# Substitutions in a minibinder against a CinA domain

The target is a CinA C-terminal domain-containing protein from Bacillota, possibly a single domain of it.

Target sequence: MDELCTYLIEHNIQIASTESFTVGTFASRIGMHPGISKVYRGSVVSYQTMIKHKVLGIDQALIDHYGVVSSEIAHDMATHGKALFDSDVCISFTGNAGPDAMEGKKVGQIYIGIAAYDDVYTFAYELSGSRQEIVDQAISLGCVNLLKVLKK

Starting binder: RNFEEVDLSSREILEYLEEELKKSERVREAFYILFDVDSDEEMEEVLKDIRETGELRAYYDESGRLSIFIVYISKKTGEKVSQAIQIPR

This is the structural model for those sequences.
């Protein structure tokens, strides 16, 4: 997290996030970094499926077809979040942190989206551990991948 | 419909992607990041796995850009990989 925040601040890169199973953990961690208010636009926690449509404006037909535990929804959470916050980059988190399987997906199946300038990337992982451990791993992977995308 | 899924086979979508990789440095750079490759040789290894095991879908997003969703089996790791790559306008 600290390396990501330092990089964002040094380059004046505006960032937002859209979260689901991570329940604001990305927002909480990025928001605590000294000086981050210069570049952090904000976050939406779209925990329930309907909020992804109502607040983020993600196409209901896409949600119905692919489900929310999907690369497709991670993609649109990131692109719609970037547009909503008028940021340079938006990172999204959606998936199944448990305790039960969801949409035919295993517990720990998570997706991370990154919309950066004109490009969009999605990442898929099957993580293990408790709900909190899955959330922590997802945030860490999000920071690593976001640095890769931004430093290219 | 609120999105336009492309009515093309996985093979047809892959042929289009490979053509874009030849002519667009931006698409090649995105591929390098998404698939964690450092050279054209590594990219070709991933493309071979995609050709052999890949399932691809594509649709135009709201901005008119083509998004390609890829699921395949990495022979190096034995793991199922899911990625999306966006073709610039």
């Amino acid at each position: 997290m600290d390396e990501l925040c330092t990089y964002l601040i040094e380059h004046n890169i505006q960032i937002a996030s859209t979260e689901s199973f991570t329940v604001g953990t990305f927002a909480s961690r990025i928001g605590m970094h000294p000086g981050i208010s210069k570049v952090y636009r904000g976050s939406v926690v779209s925990y329930q499926t309907m909020i992804k449509h109502k607040v983020l404006g993600i196409d209901q037909a896409l949600i119905d077809h692919y489900g929310v535990v999907s690369s497709e929804i991670a993609h649109d959470m990131a692109t719609h979040g970037k547009a909503l916050f008028d940021s340079d980059v938006c990172i999204s988190f959606t998936g199944n942190a448990g305790p039960d399987a969801m949409e035919g997906k295993k517990v720990g199946q998570i997706y991370i989206g990154i919309a950066a300038y004109d490009d969009v990337y999605t990442f898929a992982y099957e993580l293990s551990g408790s709900r909190q451990e899955i959330v922590d791993q997802a945030i860490s992977l999000g920071c690593v991948n976001l640095l890769k995308v931004l430093k290219k | 419909r609120n999105f336009e899924e492309v009515d093309l086979s996985s093979r047809e979508i892959l042929e289009y992607l490979e053509e874009e990789l030849k002519k667009s440095e931006r698409v090649r750079e995105a591929f390098y990041i998404l698939f964690d490759v450092d050279s054209d040789e590594e990219m070709e290894e991933v493309l071979k796995d995609i050709r052999e095991t890949g399932e691809l879908r594509a649709y135009y997003d709201e901005s008119g850009r083509l998004s390609i969703f890829i699921v395949y089996i990495s022979k190096k790791t034995g793991e199922k990989v899911s990625q999306a790559i966006q073709i610039p306008r």

All structures and binding effects here are computed predictions, not measurements.

## 1. L34Y

Problem: Binder Leu34, in helix 2, rests against target Tyr121 and Phe123. Would L34Y disrupt binding?

Solution: Yes, predicted binding is weakened, so the starting binder remains the baseline. No reliable pose emerges; tyrosine may be too bulky beside these rings.

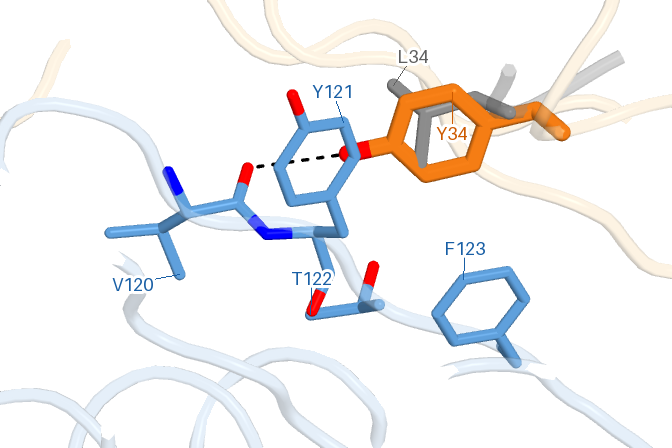
L34Y near target Tyr121 and Phe123, with the old side chain gray, the new one orange and target residues blue. Here and below, any dashes link polar atoms that lie close in one sampled model; the text goes by what most predictions agree on, which may be fewer bonds.

## 2. F69L

Problem: Binder Phe69, in strand 2, lies against target Ser71 and Glu72. Is the F69L variant predicted to improve on the baseline?

Solution: No, it is roughly equal and is not kept. Leucine only grazes Ser71, though new contacts elsewhere, with target His65, His75 and Ala124, may compensate.

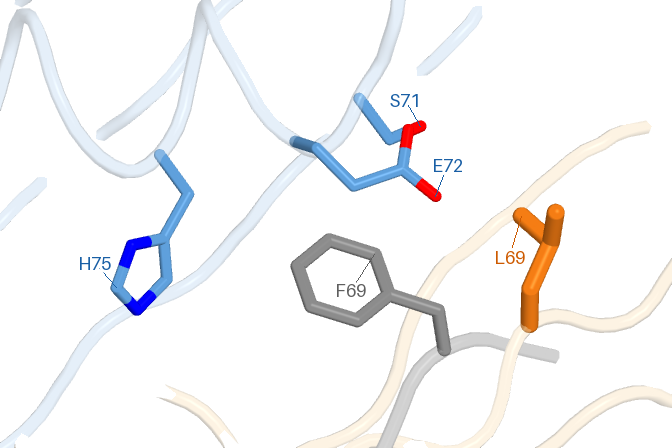
F69L beside target Ser71, Glu72 and His75.

## 3. N2R

Problem: Binder loop residue Asn2 brushes target Asp59. Does N2R disrupt association with the target?

Solution: No, predicted association is essentially unaffected, and Asn2 stays. Despite its opposite charge, arginine also only brushes Asp59, which may explain the indifference.

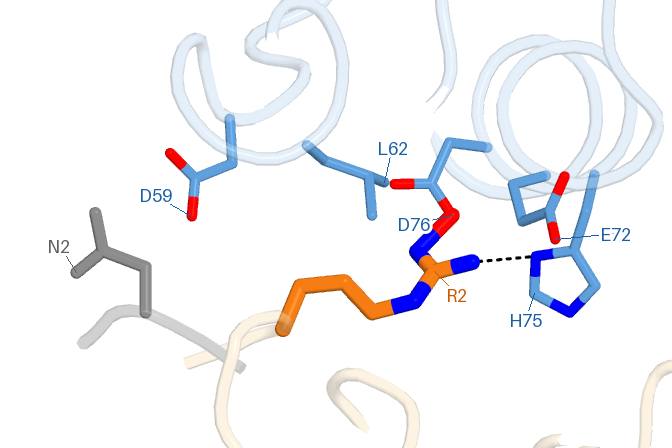
N2R near target Asp59 and Leu62, with the old binder laid onto the new pose.

## 4. F3D and A30M

Problem: Binder loop residue Phe3 sits against target Ala61 and Leu62, while binder Ala30, in helix 2, just reaches target Tyr121. Would F3D with A30M disrupt binding?

Solution: No, modelled binding looks undisturbed, and neither substitution is kept. Asp3 makes no lasting contact, while Met30 settles against target Asp119 and Tyr121. A loss and a gain may cancel, but neither is tested alone.

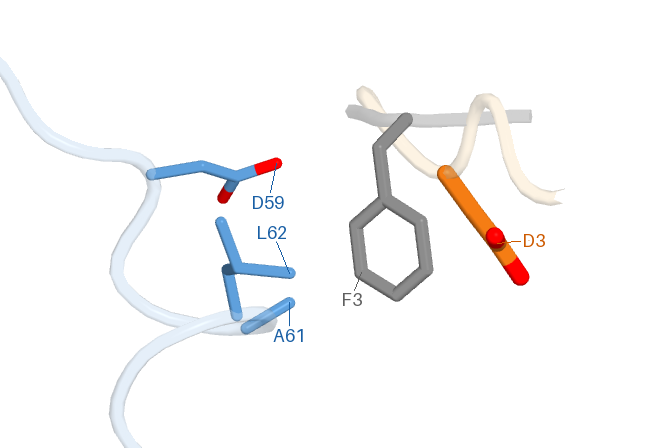
F3D beside target Asp59, Ala61 and Leu62.

## 5. R26M

Problem: Binder Arg26, in helix 2, forms a salt bridge with target Asp119. Is R26M predicted to be an improvement?

Solution: No, it is a step backward, and Arg26 stays. The variant cannot be placed with confidence, plausibly because neutral methionine cannot pair with the aspartate's charge.

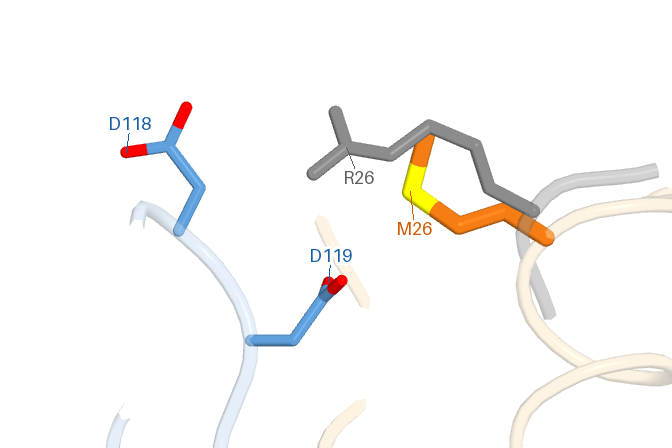
R26M near target Asp118 and Asp119.

## 6. N2H and L34W

Problem: Binder Asn2 grazes target Asp59, and binder Leu34 meets target Tyr121 and Phe123. Does N2H with L34W disrupt association?

Solution: Yes, predicted association suffers, and both are dropped. There is no dependable pose. Given the L34Y result, tryptophan's bulk is the likelier cause, though histidine may contribute.

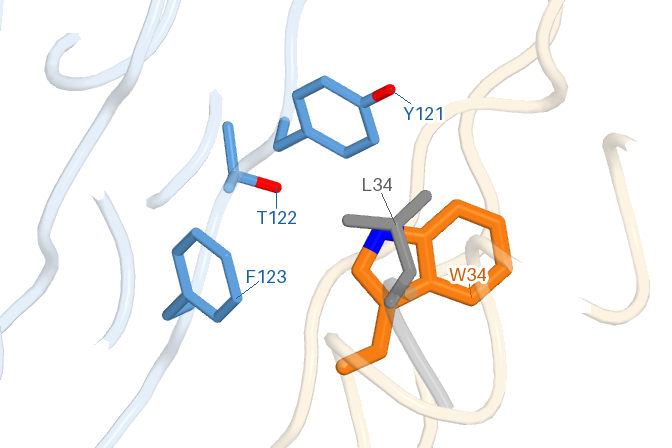
L34W near target Tyr121, Thr122 and Phe123.

## 7. Y59L and F69T

Problem: Binder Tyr59, in strand 1, and Phe69 both lean on target Glu72, with Phe69 also covering target Ser71. Would Y59L with F69T disrupt binding?

Solution: No, the pair enhances predicted binding and enters the baseline. Leu59 meets target Tyr66, which also gains a hydrogen bond from binder Glu5, while Thr69 only skims Ser71 and Glu72. Removing two rings may relieve crowding at this polar patch.

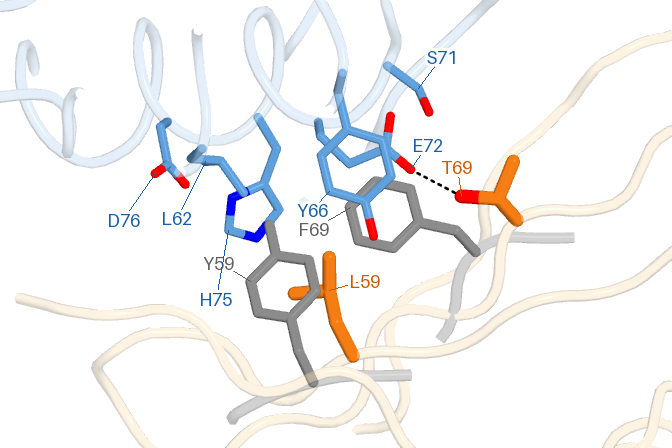
Y59L and F69T beside target Tyr66, Ser71 and Glu72.

## 8. D36M and R57T

Problem: Binder Asp36, in a loop, and Arg57, in strand 1, form salt bridges with target Lys148 and Glu72, respectively. Is D36M with R57T predicted to improve on the baseline?

Solution: No, it is a step backward, and neither is kept. The pose is uncertain. Losing both charge pairs probably matters, although their shares cannot be separated here.

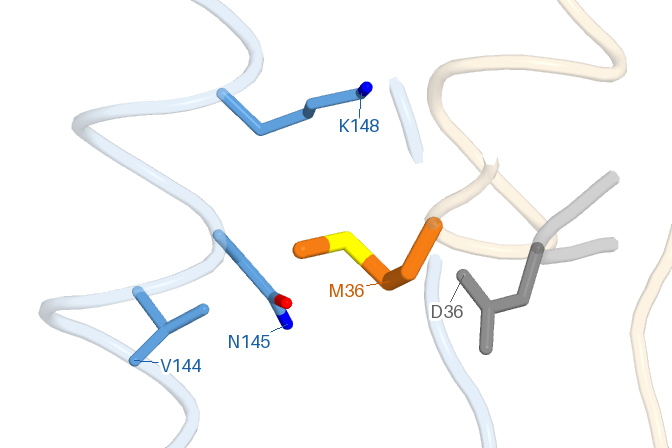
D36M near target Val144, Asn145 and Lys148.

## 9. R65K

Problem: Binder Arg65, in strand 2, hydrogen-bonds to the backbone of target Asp118. Does R65K disrupt association?

Solution: No, computed association is about the same, and Arg65 stays. Lysine makes the same bond, suggesting that either long, positive donor serves.

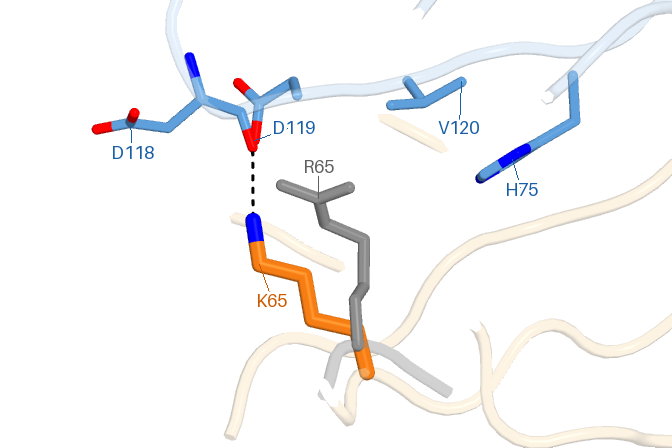
R65K beside target Asp118, Asp119 and Val120.

## 10. Q83R

Problem: Binder Gln83, in strand 3, lies on target Phe123 and hydrogen-bonds to the backbone of target Ala124. Would Q83R disrupt binding?

Solution: No, it greatly enhances predicted binding and is carried forward. Arginine keeps both contacts. Binder Ser82 and Ala84 now pair backbone to backbone with target Ala124 and Thr122, and binder Thr69 hydrogen-bonds to target Ser71. Better strand pairing may explain the gain.

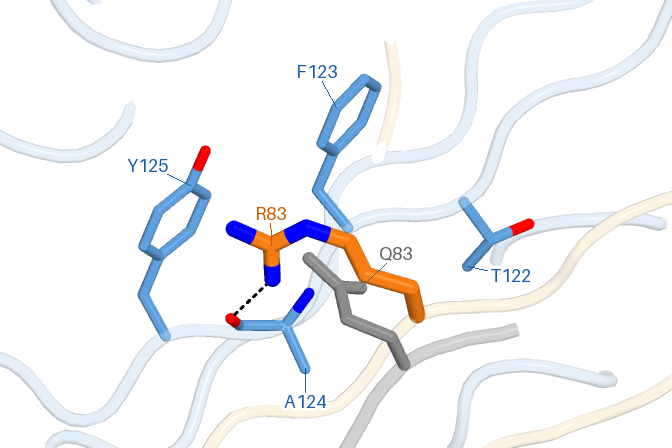
Q83R beside target Thr122, Phe123, Ala124 and Tyr125.

## 11. E5I

Problem: Binder loop residue Glu5 hydrogen-bonds to target Tyr66. Is E5I predicted to be an improvement?

Solution: Yes, a large one, and it joins the baseline. Ile5 nestles against target His65, while binder Phe3 shifts from target His65 and Tyr66 to Asp59. A nonpolar side chain probably covers this helix surface without the cost of stripping water from a charge.

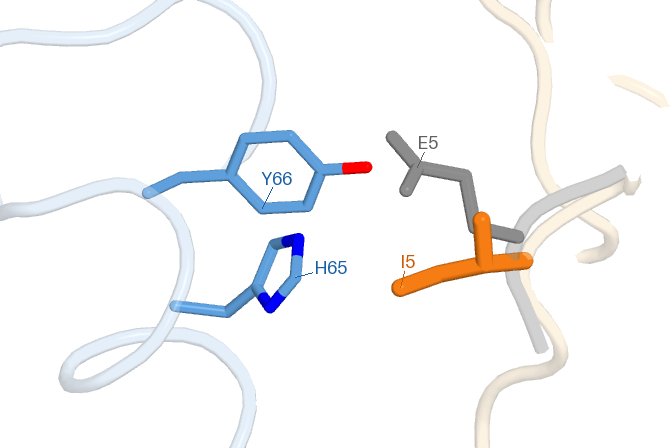
E5I beside target His65 and Tyr66.

## 12. E62L

Problem: Binder loop residue Glu62 rests on target His80 and hydrogen-bonds to it, but lies near the like charge of target Asp76. Does E62L disrupt association?

Solution: Yes, predicted association is weakened, so Glu62 stays. Leucine scarcely reaches His80. The histidine contact seems worth more than relief from repulsion.

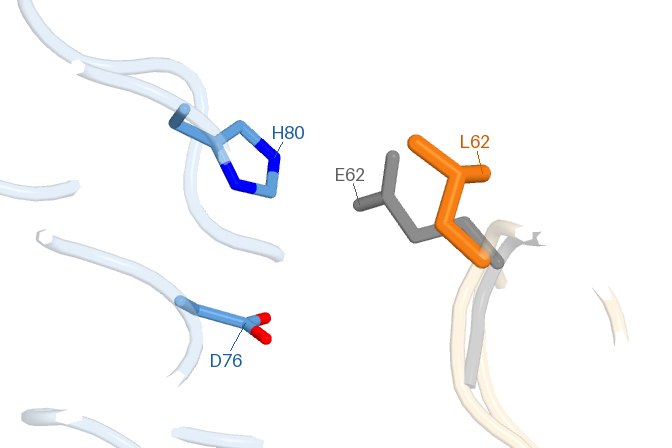
E62L near target Asp76 and His80.

## 13. A84S

Problem: Binder Ala84, in strand 3, touches target Thr122 and pairs with its backbone. Would A84S disrupt binding?

Solution: No, modelled binding looks undisturbed, and Ala84 stays. Serine preserves the backbone bond and trades the packing for a hydrogen bond to target Ser71, apparently an even exchange.

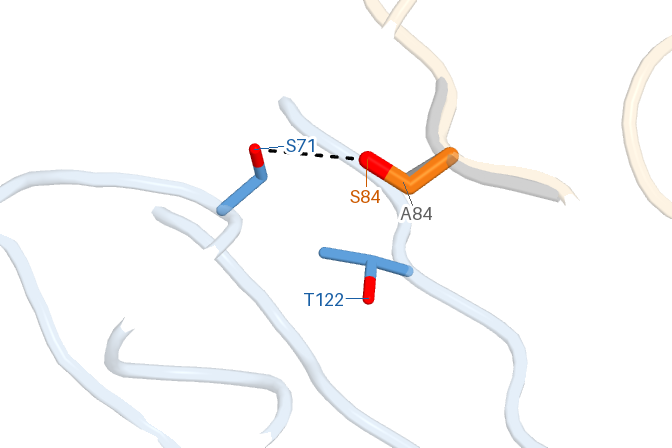
A84S beside target Ser71 and Thr122.

## 14. T69F

Problem: Binder Thr69 hydrogen-bonds to target Ser71. Is T69F, which restores the starting residue, predicted to improve on the baseline?

Solution: No, it is a large step backward, and Thr69 stays. The ring again presses on target Ser71 and Glu72, without the hydrogen bond. Since leucine earlier only matches phenylalanine, this patch seems to prefer a small, polar neighbor.

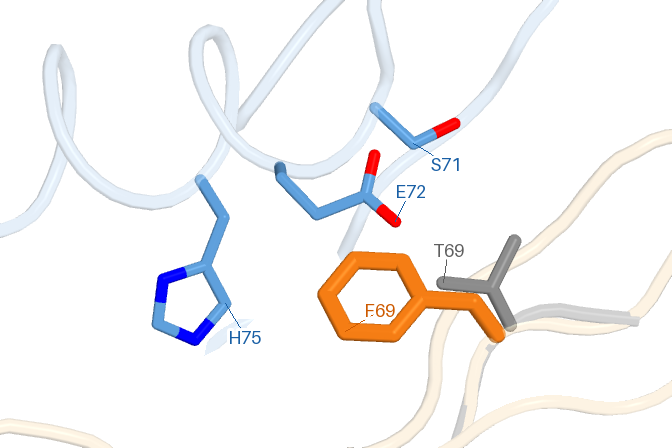
T69F beside target Ser71, Glu72 and His75.

## 15. I33Y

Problem: Binder Ile33, in helix 2, fits against target Tyr121, Val149 and Lys152, and its backbone hydrogen-bonds to target Lys148. Does I33Y disrupt association?

Solution: Yes, predicted association is severely disrupted, and Ile33 stays. No trustworthy pose results; the long, rigid ring probably overfills this largely hydrophobic site.

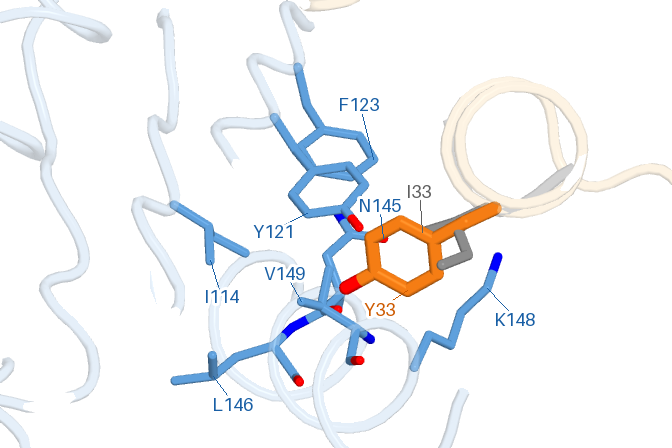
I33Y laid onto the earlier design's pose, near target Tyr121, Phe123, Lys148 and Val149.

## 16. S82E

Problem: Binder Ser82, in strand 3, shares a backbone hydrogen bond with target Ala124. Would S82E disrupt binding?

Solution: No, it enhances predicted binding and is adopted. Glutamate keeps that bond, lies against target Tyr111 and Ala124, and hydrogen-bonds to target Ser71 and Tyr111. Reaching both hydroxyls likely outweighs the loss of binder Thr69's bond to Ser71.

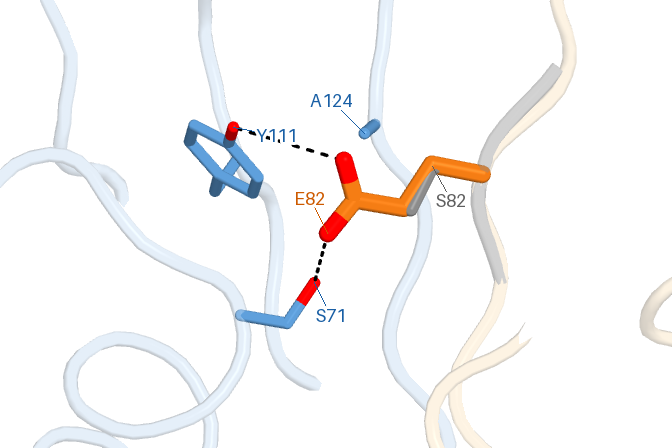
S82E beside target Ser71, Tyr111 and Ala124.

## 17. R57I

Problem: Binder Arg57, in strand 1, forms a salt bridge with target Glu72. Is R57I predicted to be an improvement?

Solution: No, it is a large step backward, and Arg57 stays. Isoleucine hardly reaches Glu72, and contacts elsewhere with target Asp59, His75 and Asp119 are lost. The salt bridge may help position the whole binder.

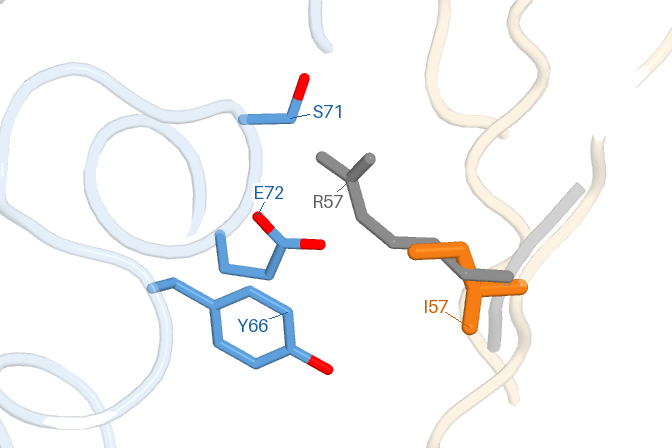
R57I near target Tyr66, Ser71 and Glu72.

## What this target wants from a binder

The best design carries E5I, Y59L, F69T, S82E and Q83R. It is predicted to bind far better than the start, with a confidently modelled interface.

Final binder: RNFEIVDLSSREILEYLEEELKKSERVREAFYILFDVDSDEEMEEVLKDIRETGELRALYDESGRLSITIVYISKKTGEKVERAIQIPR

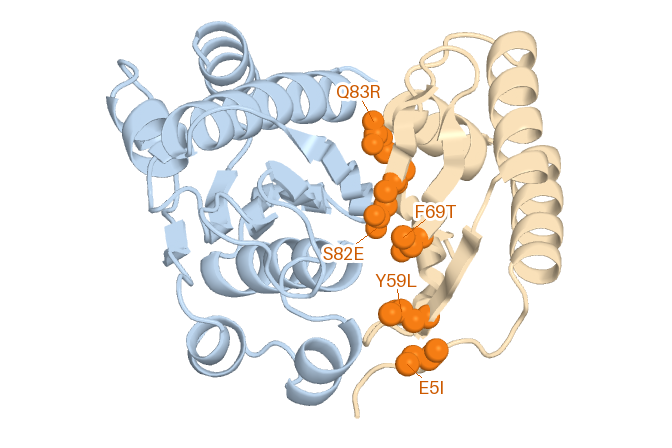
The final complex, with the target pale blue, the binder pale orange and side chains that differ from the start as orange spheres.

The predictions favor a binder strand paired with target Thr122 and Ala124, with glutamate at binder position 82, arginine at 83 and a small residue at 84. They favor aliphatic side chains against the target's rings: binder Ile33 and Leu34 on Tyr121, Ile5 on His65 and, though never tested alone, Leu59 on Tyr66.

The preferred polar contacts join binder Arg26 to target Asp119, binder Arg57 to target Glu72, and binder Glu62 to target His80. Arginine or lysine serves at binder position 65, and small, polar threonine suits 69. The predictions disfavor aromatic rings at binder positions 33, 34 and 69, and nonpolar replacements for the charges at 26, 57 and 62.